# A nanobody interface with a Mucorineae ubiquitin-like domain-containing protein

Target sequence: MISFEVKWGTKKFDIELTQEAFDTMTVSDLKSKCQQLTEVEPQFMKLIVKGAILKEDTQLIKDTKIGQGSKIMLMGGSKTHISVAKTPPKADAPIATRLQWTRNLRESVLRPDIKRYEKQVNEHLAQASPELKQTNQLINYGNYMHEKLMHILQQLDTMPEVNDKERIERKANVKDTEALLDVIEGIKAKLINITK

Starting nanobody (VHH) sequence: QVQLQESGGGLVQPGGSLRLSCAASGFTFSRSPMSWVRQAPGEGREWVSSIQPDGAVRFYAKSVKGRFTIARDNVKNTLYLLMDSLKSDDTAVYYCAKSKYGGGVRYDSWGQGTQVTVSS

Modelled complex:
């Protein structure tokens, strides 16, 4: 058995592997296992061992500095948490693929997260004396969500219009994304108002 | 429908041992990551340990590493938690949980729990 520690923010957990699993596991495989405990998406997860970021996802972990008793820092979470978002397709990818990526990110990841965020903000604002530290953390998370939605708009703006079907779908994507931006800005405005 | 039934809890003295079991049905157990989660009186639920479908990857909270062992029997569709060197802080209701998304922190099904009490 090979055992090592992962630290994510203030949380720590140990991973125990059979020798066979350790010998065959890639960095990508390890990221997928860590996703299960952190909900940080692998493509946005950074694993740091002895001060170096593991950059090669196809590399076997036995060929890295990971071994028995290693301490791995996992980056990703509420401050830089992009685990629910994937990297955009390349600019030369088919337009349908790029459009589908924006829809998937918005509808499967960001919309549910914004709904949970709104509930959390409403509960916070219902307190008699909402703490300023928590208010600022919620504003910062709202700014993160805003940035993710703006990234979707930037991707949509760079797409050429090839046919009527793609043009209509792109326009619908823009409209839906802008509606979510309006929701986020409204929530942030409520939080900012109580900091004055 | 997913069914999870924990057993093996009880009263033990500090330093004692227990083996918890969880009988699973209503899903493909051998393809599901599984977890143990506990809840002490008056506290929220705390993740304890998780195990991958083939048993080759196991996760432990720092508080139980070296004392608890998670195991599974995919023929009997049973999850285990072997608890050694028990402390009063381990007193809780222990739940077997089926992981959502293949992971240990999101769960789509829970058992009814089994009580573990560590008392001198």
């Amino acid at each position: 058995m090979i055992s090592f520690e992962v630290k994510w923010g203030t949380k720590k957990f140990d991973i125990e592997l059979t020798q066979e699993a350790f010998d065959t596991m890639t960095v990508s495989d390890l990221k997928s296992k860590c996703q299960q405990l952190t909900e940080v998406e692998p493509q946005f997860m950074k694993l740091i061992v002895k001060g170096a970021i593991l950059k090669e996802d196809t590399q076997l972990i036995k060929d890295t500095k990971i071994g028995q008793g290693s301490k791995i820092m996992l980056m990703g979470g509420s401050k830089t948490h992009i685990s629910v978002a994937k990297t955009p397709p390349k600019a030369d990818a088919p337009i349908a693929t790029r459009l589908q990526w924006t829809r998937n990110l918005r509808e499967s990841v960001l919309r549910p997260d914004i709904k949970r965020y709104e509930k959390q903000v409403n509960e916070h604002l219902a307190q008699a004396s909402p703490e300023l530290k928590q208010t600022n953390q919620l504003i910062n998370y709202g700014n993160y969500m805003h940035e993710k939605l703006m990234h979707i708009l930037q991707q949509l703006d760079t797409m050429p219009e090839v046919n009527d079907k793609e043009r209509i779908e792109r326009k619908a994507n823009v409209k839906d994304t802008e509606a979510l931006l309006d929701v986020i800005e409204g929530i942030k405005a409520k939080l900012i108002n109580i900091t004055k | 429908q997913v069914q999870l039934q924990e057993s093996g809890g009880g009263l033990v003295q500090p330093g004692g041992s227990l083996r918890l079991s969880c009988a699973a049905s209503g899903f493909t157990f051998s393809r599901s990551p599984m977890s143990w989660v506990r809840q002490a009186p008056g506290e929220g639920r705390e993740w304890v340990s998780s195990i991958q479908p083939d048993g080759a990857v196991r996760f432990y909270a720092k508080s139980v590493k070296g004392r608890f062992t998670i195991a599974r029997d995919n023929v009997k569709n049973t999850l285990y938690l072997l608890m050694d060197s028990l402390k009063s802080d381990d007193t809780a209701v222990y739940y077997c949980a089926k992981s959502k998304y293949g992971g240990g922190v999101r769960y789509d099904s829970w058992g009814q729990g089994t009580q573990v009490t560590v008392s001198s």

The target is a ubiquitin-like domain-containing protein from Mucorineae, and the site spans a strand edge and a helix. Binder A56, R58 and Y60 form backbone hydrogen bonds along the strand edge with target T18, E16 and D14. Binder W47 and F59 rest against target F13 and L37, while CDR3 meets the helix end around target Q36.

Residues are numbered sequentially along each chain, not by an antibody scheme. All structures and outcomes here are computed predictions rather than measurements.

## CDR3 and the helix end

The first mutant combines Y101P and V105L. Binder Y101 only grazes target Q36, whereas V105 bonds to the Q36 backbone and lies against target L37 and E39. Versus the running best, here the starting design, this mutant is predicted to be the stronger binder by far.

P101 makes no lasting contact, and L105 keeps only the packing against target L37. Binder G104 gains a backbone bond to target Q35, and binder K65 shifts its salt bridge from target E16 to D14. Leucine may fit the hydrophobic surface better and proline may stiffen the loop, but their effects cannot be separated. Both swaps carry forward.

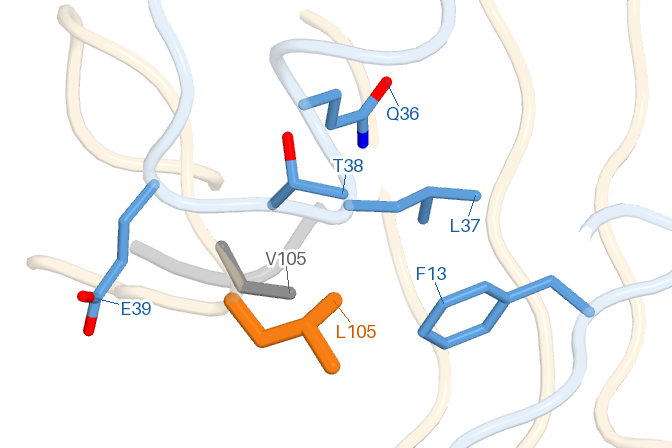
V105L beside target Q36, L37 and E39, with the old side chain gray, the new one orange and target residues blue. Here and below, any dashes link polar atoms that lie close in one sampled model; only those that persist from model to model count as bonds in the text.

## CDR1 on the helix, CDR2 on the strand

The next mutant pairs P33W with R58K. Binder P33 brushes target Q36. Binder R58 touches target M1 and holds target E16 through both a backbone bond and a salt bridge. For binding to the target, the pair is predicted to be very harmful.

W33 packs against target Q36, while K58 retains only the backbone bond. Binder Q52 loses its hydrogen bond to target Q36, and binder G104 trades its backbone pairing with target Q35 and Q36 for a different bond to Q36. A disturbed grip on the helix end may explain the decline.

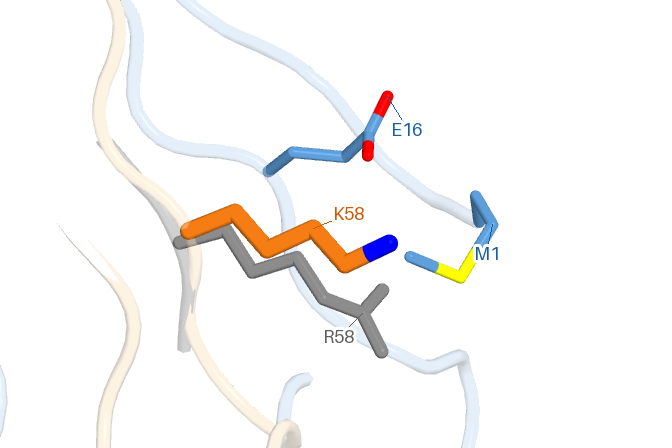
R58K beside target M1 and E16.

Another mutant takes P33W and R58K, with the same original contacts, and adds Y107F at a CDR3 position with no stable target contact. The binder with these swaps is expected to underperform the running best.

F107 also stays free of the target. The backbone pairing of binder G104 is again lost, and binder K62 comes near the like charge of target K12. Either could contribute, and the running best stands.

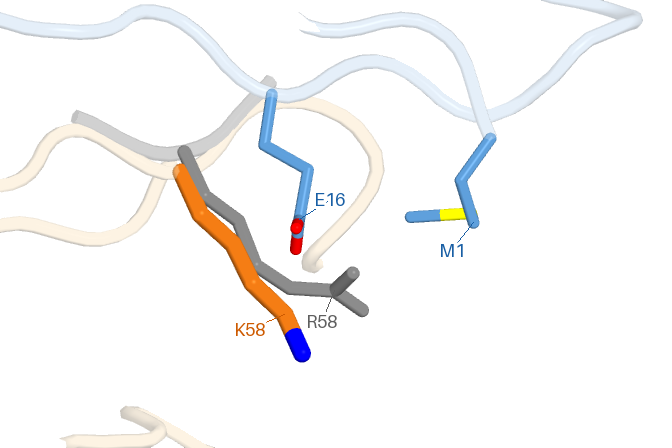
R58K in the triple mutant, with target M1 and E16.

P33W now comes with S99N in CDR3. Both original residues lightly touch target Q36. This pair improves predicted affinity for the target, and both swaps carry forward.

W33 lies against target K33 as well as Q36, while N99 still only skims Q36. Binder Q52 again loses its bond to Q36, but binder G104 keeps its backbone pairing. The broad indole ring plausibly helps when it can cover the helix without unsettling CDR3, though neither swap is tested alone.

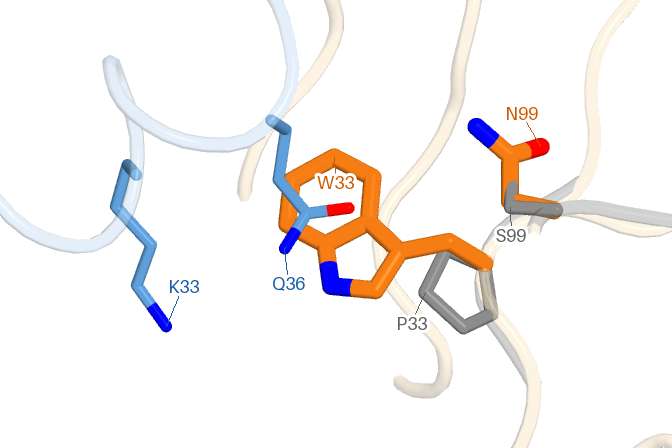
P33W and S99N near target K33 and Q36, with the old binder laid onto the new pose.

## The strand edge and the loop margins

R31N changes a CDR1 residue with no lasting target contact, and its partner R58K changes the arginine that meets target M1 and E16. In silico, this mutant's affinity is on par with the running best, which is retained.

N31 finds no partner, and K58 keeps just the backbone bond to target E16. The arginine's salt bridge therefore seems to add little, as is common for charge pairs exposed to water.

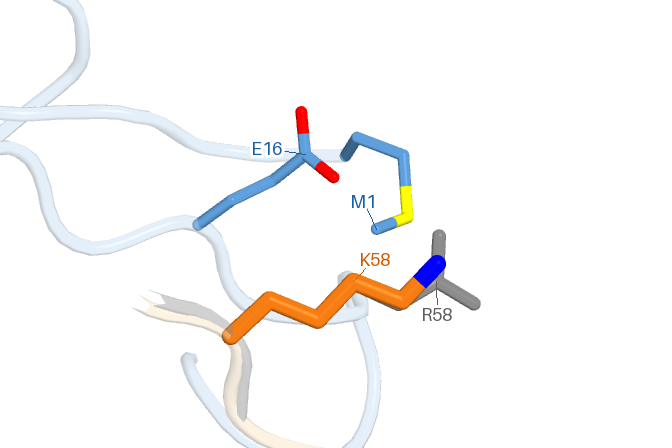
R58K from the R31N mutant, with target M1 and E16.

Next, R58K accompanies A56G, at the alanine whose backbone bonds to target T18. Relative to the running best, this mutant is predicted to bind worse.

K58 behaves as before, but G56 loses the T18 bond and only brushes target E16, L17, T18 and A21. Since R58K is tolerated alongside R31N, glycine is the likelier cause: its flexibility may loosen the strand pairing.

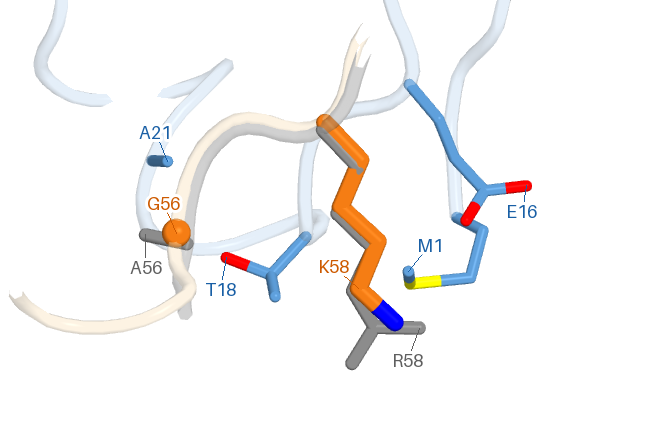
A56G and R58K with target M1, E16, T18 and A21.

R31N and R58K return with G102E, at a CDR3 glycine that grazes target Q35. Versus the running best, this mutant is expected to be an equally good binder.

E102 still only grazes Q35, N31 stays free, and K58 keeps its backbone bond. The added charge apparently finds nothing to hold, and no swap is kept.

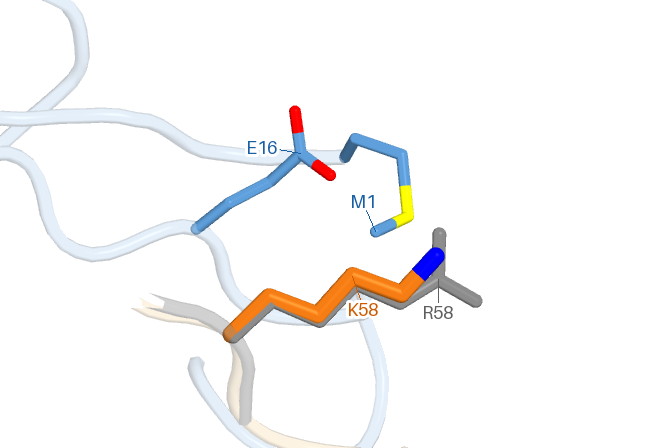
R58K from the R31N and G102E mutant, with target M1 and E16.

P101Q and D108E alter two CDR3 residues that lack stable target contacts. For binding to the target, the pair is predicted to be inconsequential, and it is left behind.

Neither new side chain engages the target, although binder W33 loses its packing against target K33. Proline thus appears dispensable at position 101.

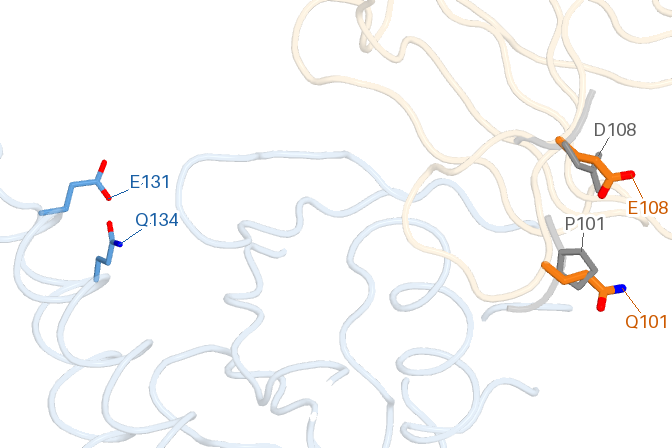
P101Q and D108E, shown with target E131 and Q134.

R58K, facing target M1 and E16, is next paired with K100S, at a CDR3 lysine with no persistent contact. The binder with these swaps matches the running best in predicted affinity and does not replace it.

S100 makes no steady contact either, and K58 again holds only the backbone of target E16. Neither original side chain seems essential.

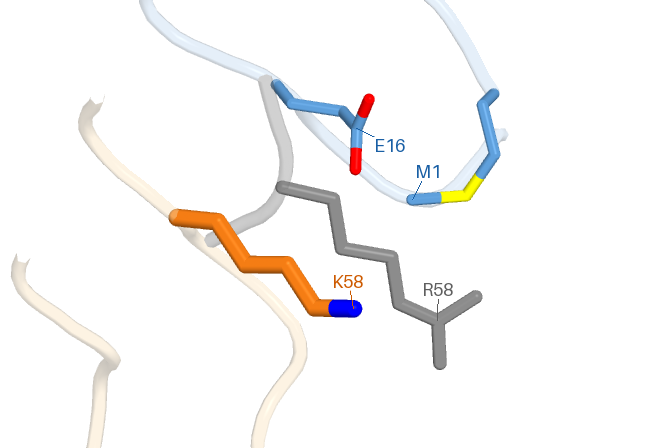
R58K from the K100S mutant, with target M1 and E16.

## CDR2 and CDR3 around the hydrophobic patch

G102L and L105H come together. Binder G102 skims target Q35, while L105 in the running best packs against target L37 and bonds to the Q36 backbone. This pair weakens predicted affinity for the target.

L102 only brushes Q35 and Q36. H105 still meets L37 but loses the backbone bond, so a polar ring may suit this spot less well than leucine.

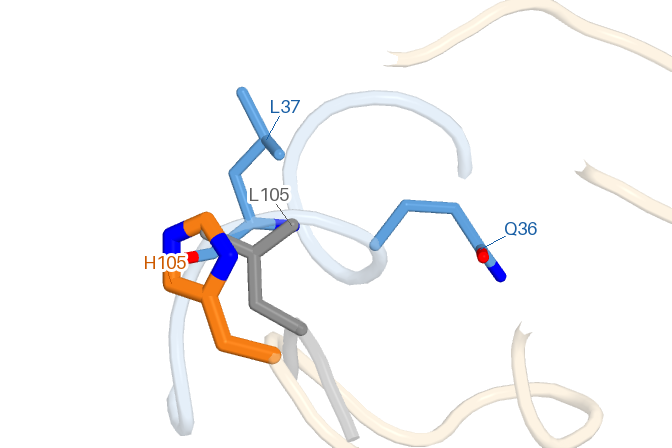
L105H beside target Q36 and L37.

The next mutant carries A56L, G104K and L105F. All three original residues make backbone bonds: A56 to target T18, G104 to target Q35, Q36 and T38, and L105 to Q36, alongside its packing against L37. In silico, affinity declines sharply relative to the running best.

The mutant cannot be placed reliably on the target, so there are no new contacts to read. Adding a side chain at 104 may crowd the helix end, but any of the three enlargements could contribute.

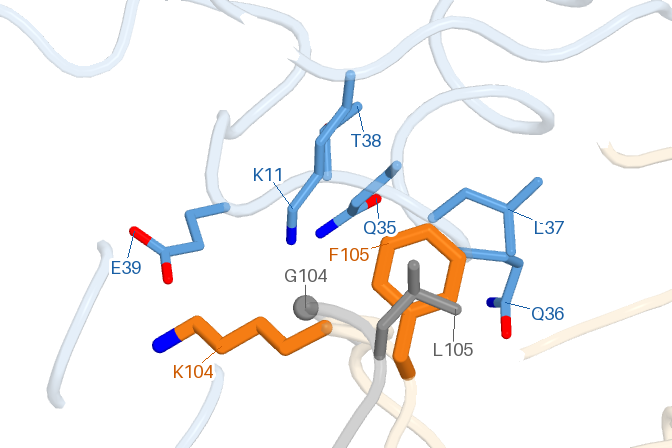
G104K and L105F with target K11 and Q35 through E39.

A56M and L105Y revisit the binder positions that meet target T18, Q36 and L37. Relative to the running best, this mutant is predicted to bind much worse.

M56 keeps the backbone bond to target T18 and adds packing against target E20 and A21. Y105 still lies against target L37 and reaches target K11, but loses the backbone bond to Q36. These contacts do not readily explain so large a loss, though the extra bulk may introduce strain.

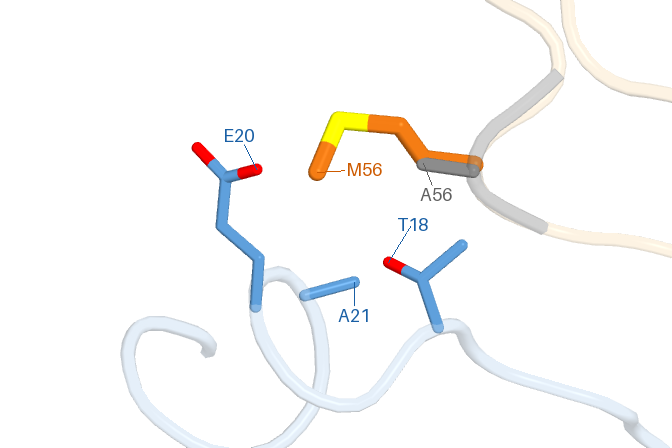
A56M beside target T18, E20 and A21.

R31N and G102E now appear as a pair, replacing an arginine with no steady partner and a glycine that skims target Q35. Versus the running best, this mutant is expected to bind equally well, and it is not kept.

N31 remains free, E102 lightly touches target Q35 and K79, and binder Q52 gains packing against target K33. Both swapped positions seem peripheral.

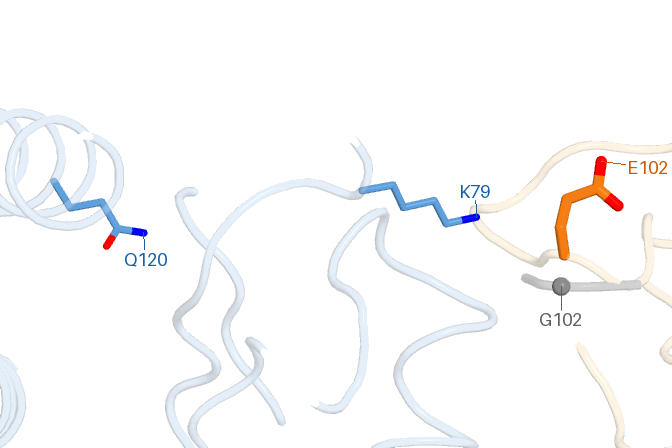
G102E, shown with target K79 and Q120.

Another mutant combines Q52T, R58K and K100S. Binder Q52 hydrogen-bonds to target K33, R58 meets target M1 and E16, and K100 has no stable partner. For binding to the target, the combination is predicted to be beneficial, and all three swaps carry forward.

T52 packs against target K33 in place of the hydrogen bond, K58 keeps its backbone bond, and S100 grazes target Q36. Because R58K and K100S together make no clear difference on the same background, the gain points to Q52T. Short, branched threonine may sit well against the hydrocarbon stem of the target lysine.

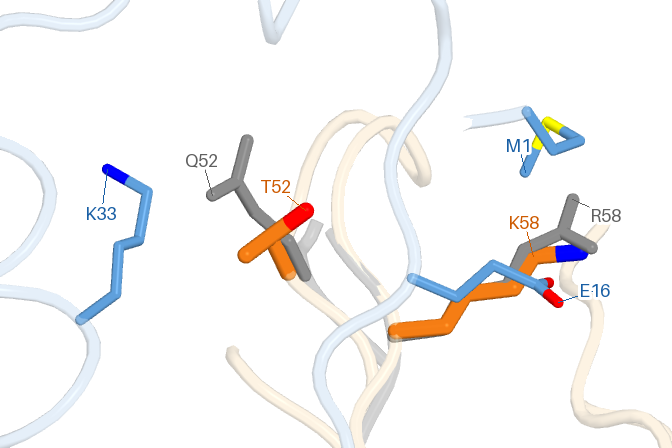
Q52T and R58K with target M1, E16 and K33.

F59Y is paired with G104S. Binder F59 nestles among target F13, I15, K33 and L37, and G104 bonds to the backbone of target Q35, Q36 and T38. The binder with these swaps is expected to fall far short of the running best.

No trustworthy bound arrangement emerges. The tyrosine hydroxyl may be costly to bury, or serine may disfavor a backbone shape that glycine allows.

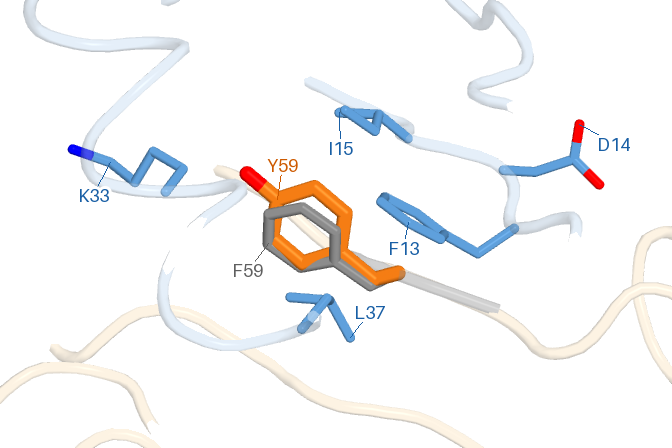
F59Y among target F13, I15, K33 and L37, with the mutant laid onto the earlier design's pose.

## The whole interface

The best design overall carries P33W, Q52T, R58K, S99N, K100S, Y101P and V105L, and it is predicted to bind far better than the start.

Final sequence: QVQLQESGGGLVQPGGSLRLSCAASGFTFSRSWMSWVRQAPGEGREWVSSITPDGAVKFYAKSVKGRFTIARDNVKNTLYLLMDSLKSDDTAVYYCAKNSPGGGLRYDSWGQGTQVTVSS

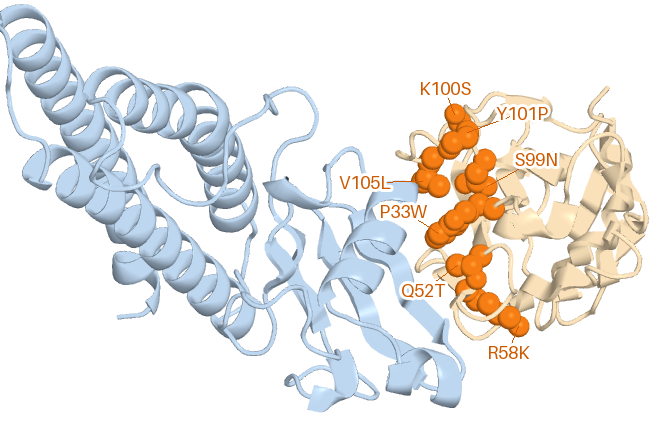
The final complex, with the target pale blue, the binder pale orange and the side chains that differ from the start as orange spheres.

The predictions favor a hydrophobic center flanked by two sets of backbone bonds. Binder W47, F59 and L105 cover the patch around target F13 and L37. Binder positions 56, 58 and 60 pair with the strand edge, supported by salt bridges from K62 and K65 to target E5 and D14, while binder G104 and L105 hold the helix end.

The favored side chains are alanine at 56, phenylalanine at 59, glycine at 104 and leucine at 105, with threonine at 52 and tryptophan at 33 (introduced with N99) against target K33. Position 58 accepts arginine or lysine, and 31, 100, 101 and 108 appear tolerant.

On the evidence of combined swaps, the predictions argue against glycine or bulky residues at 56, rings at 105, a hydroxyl on F59, and side chains at 104.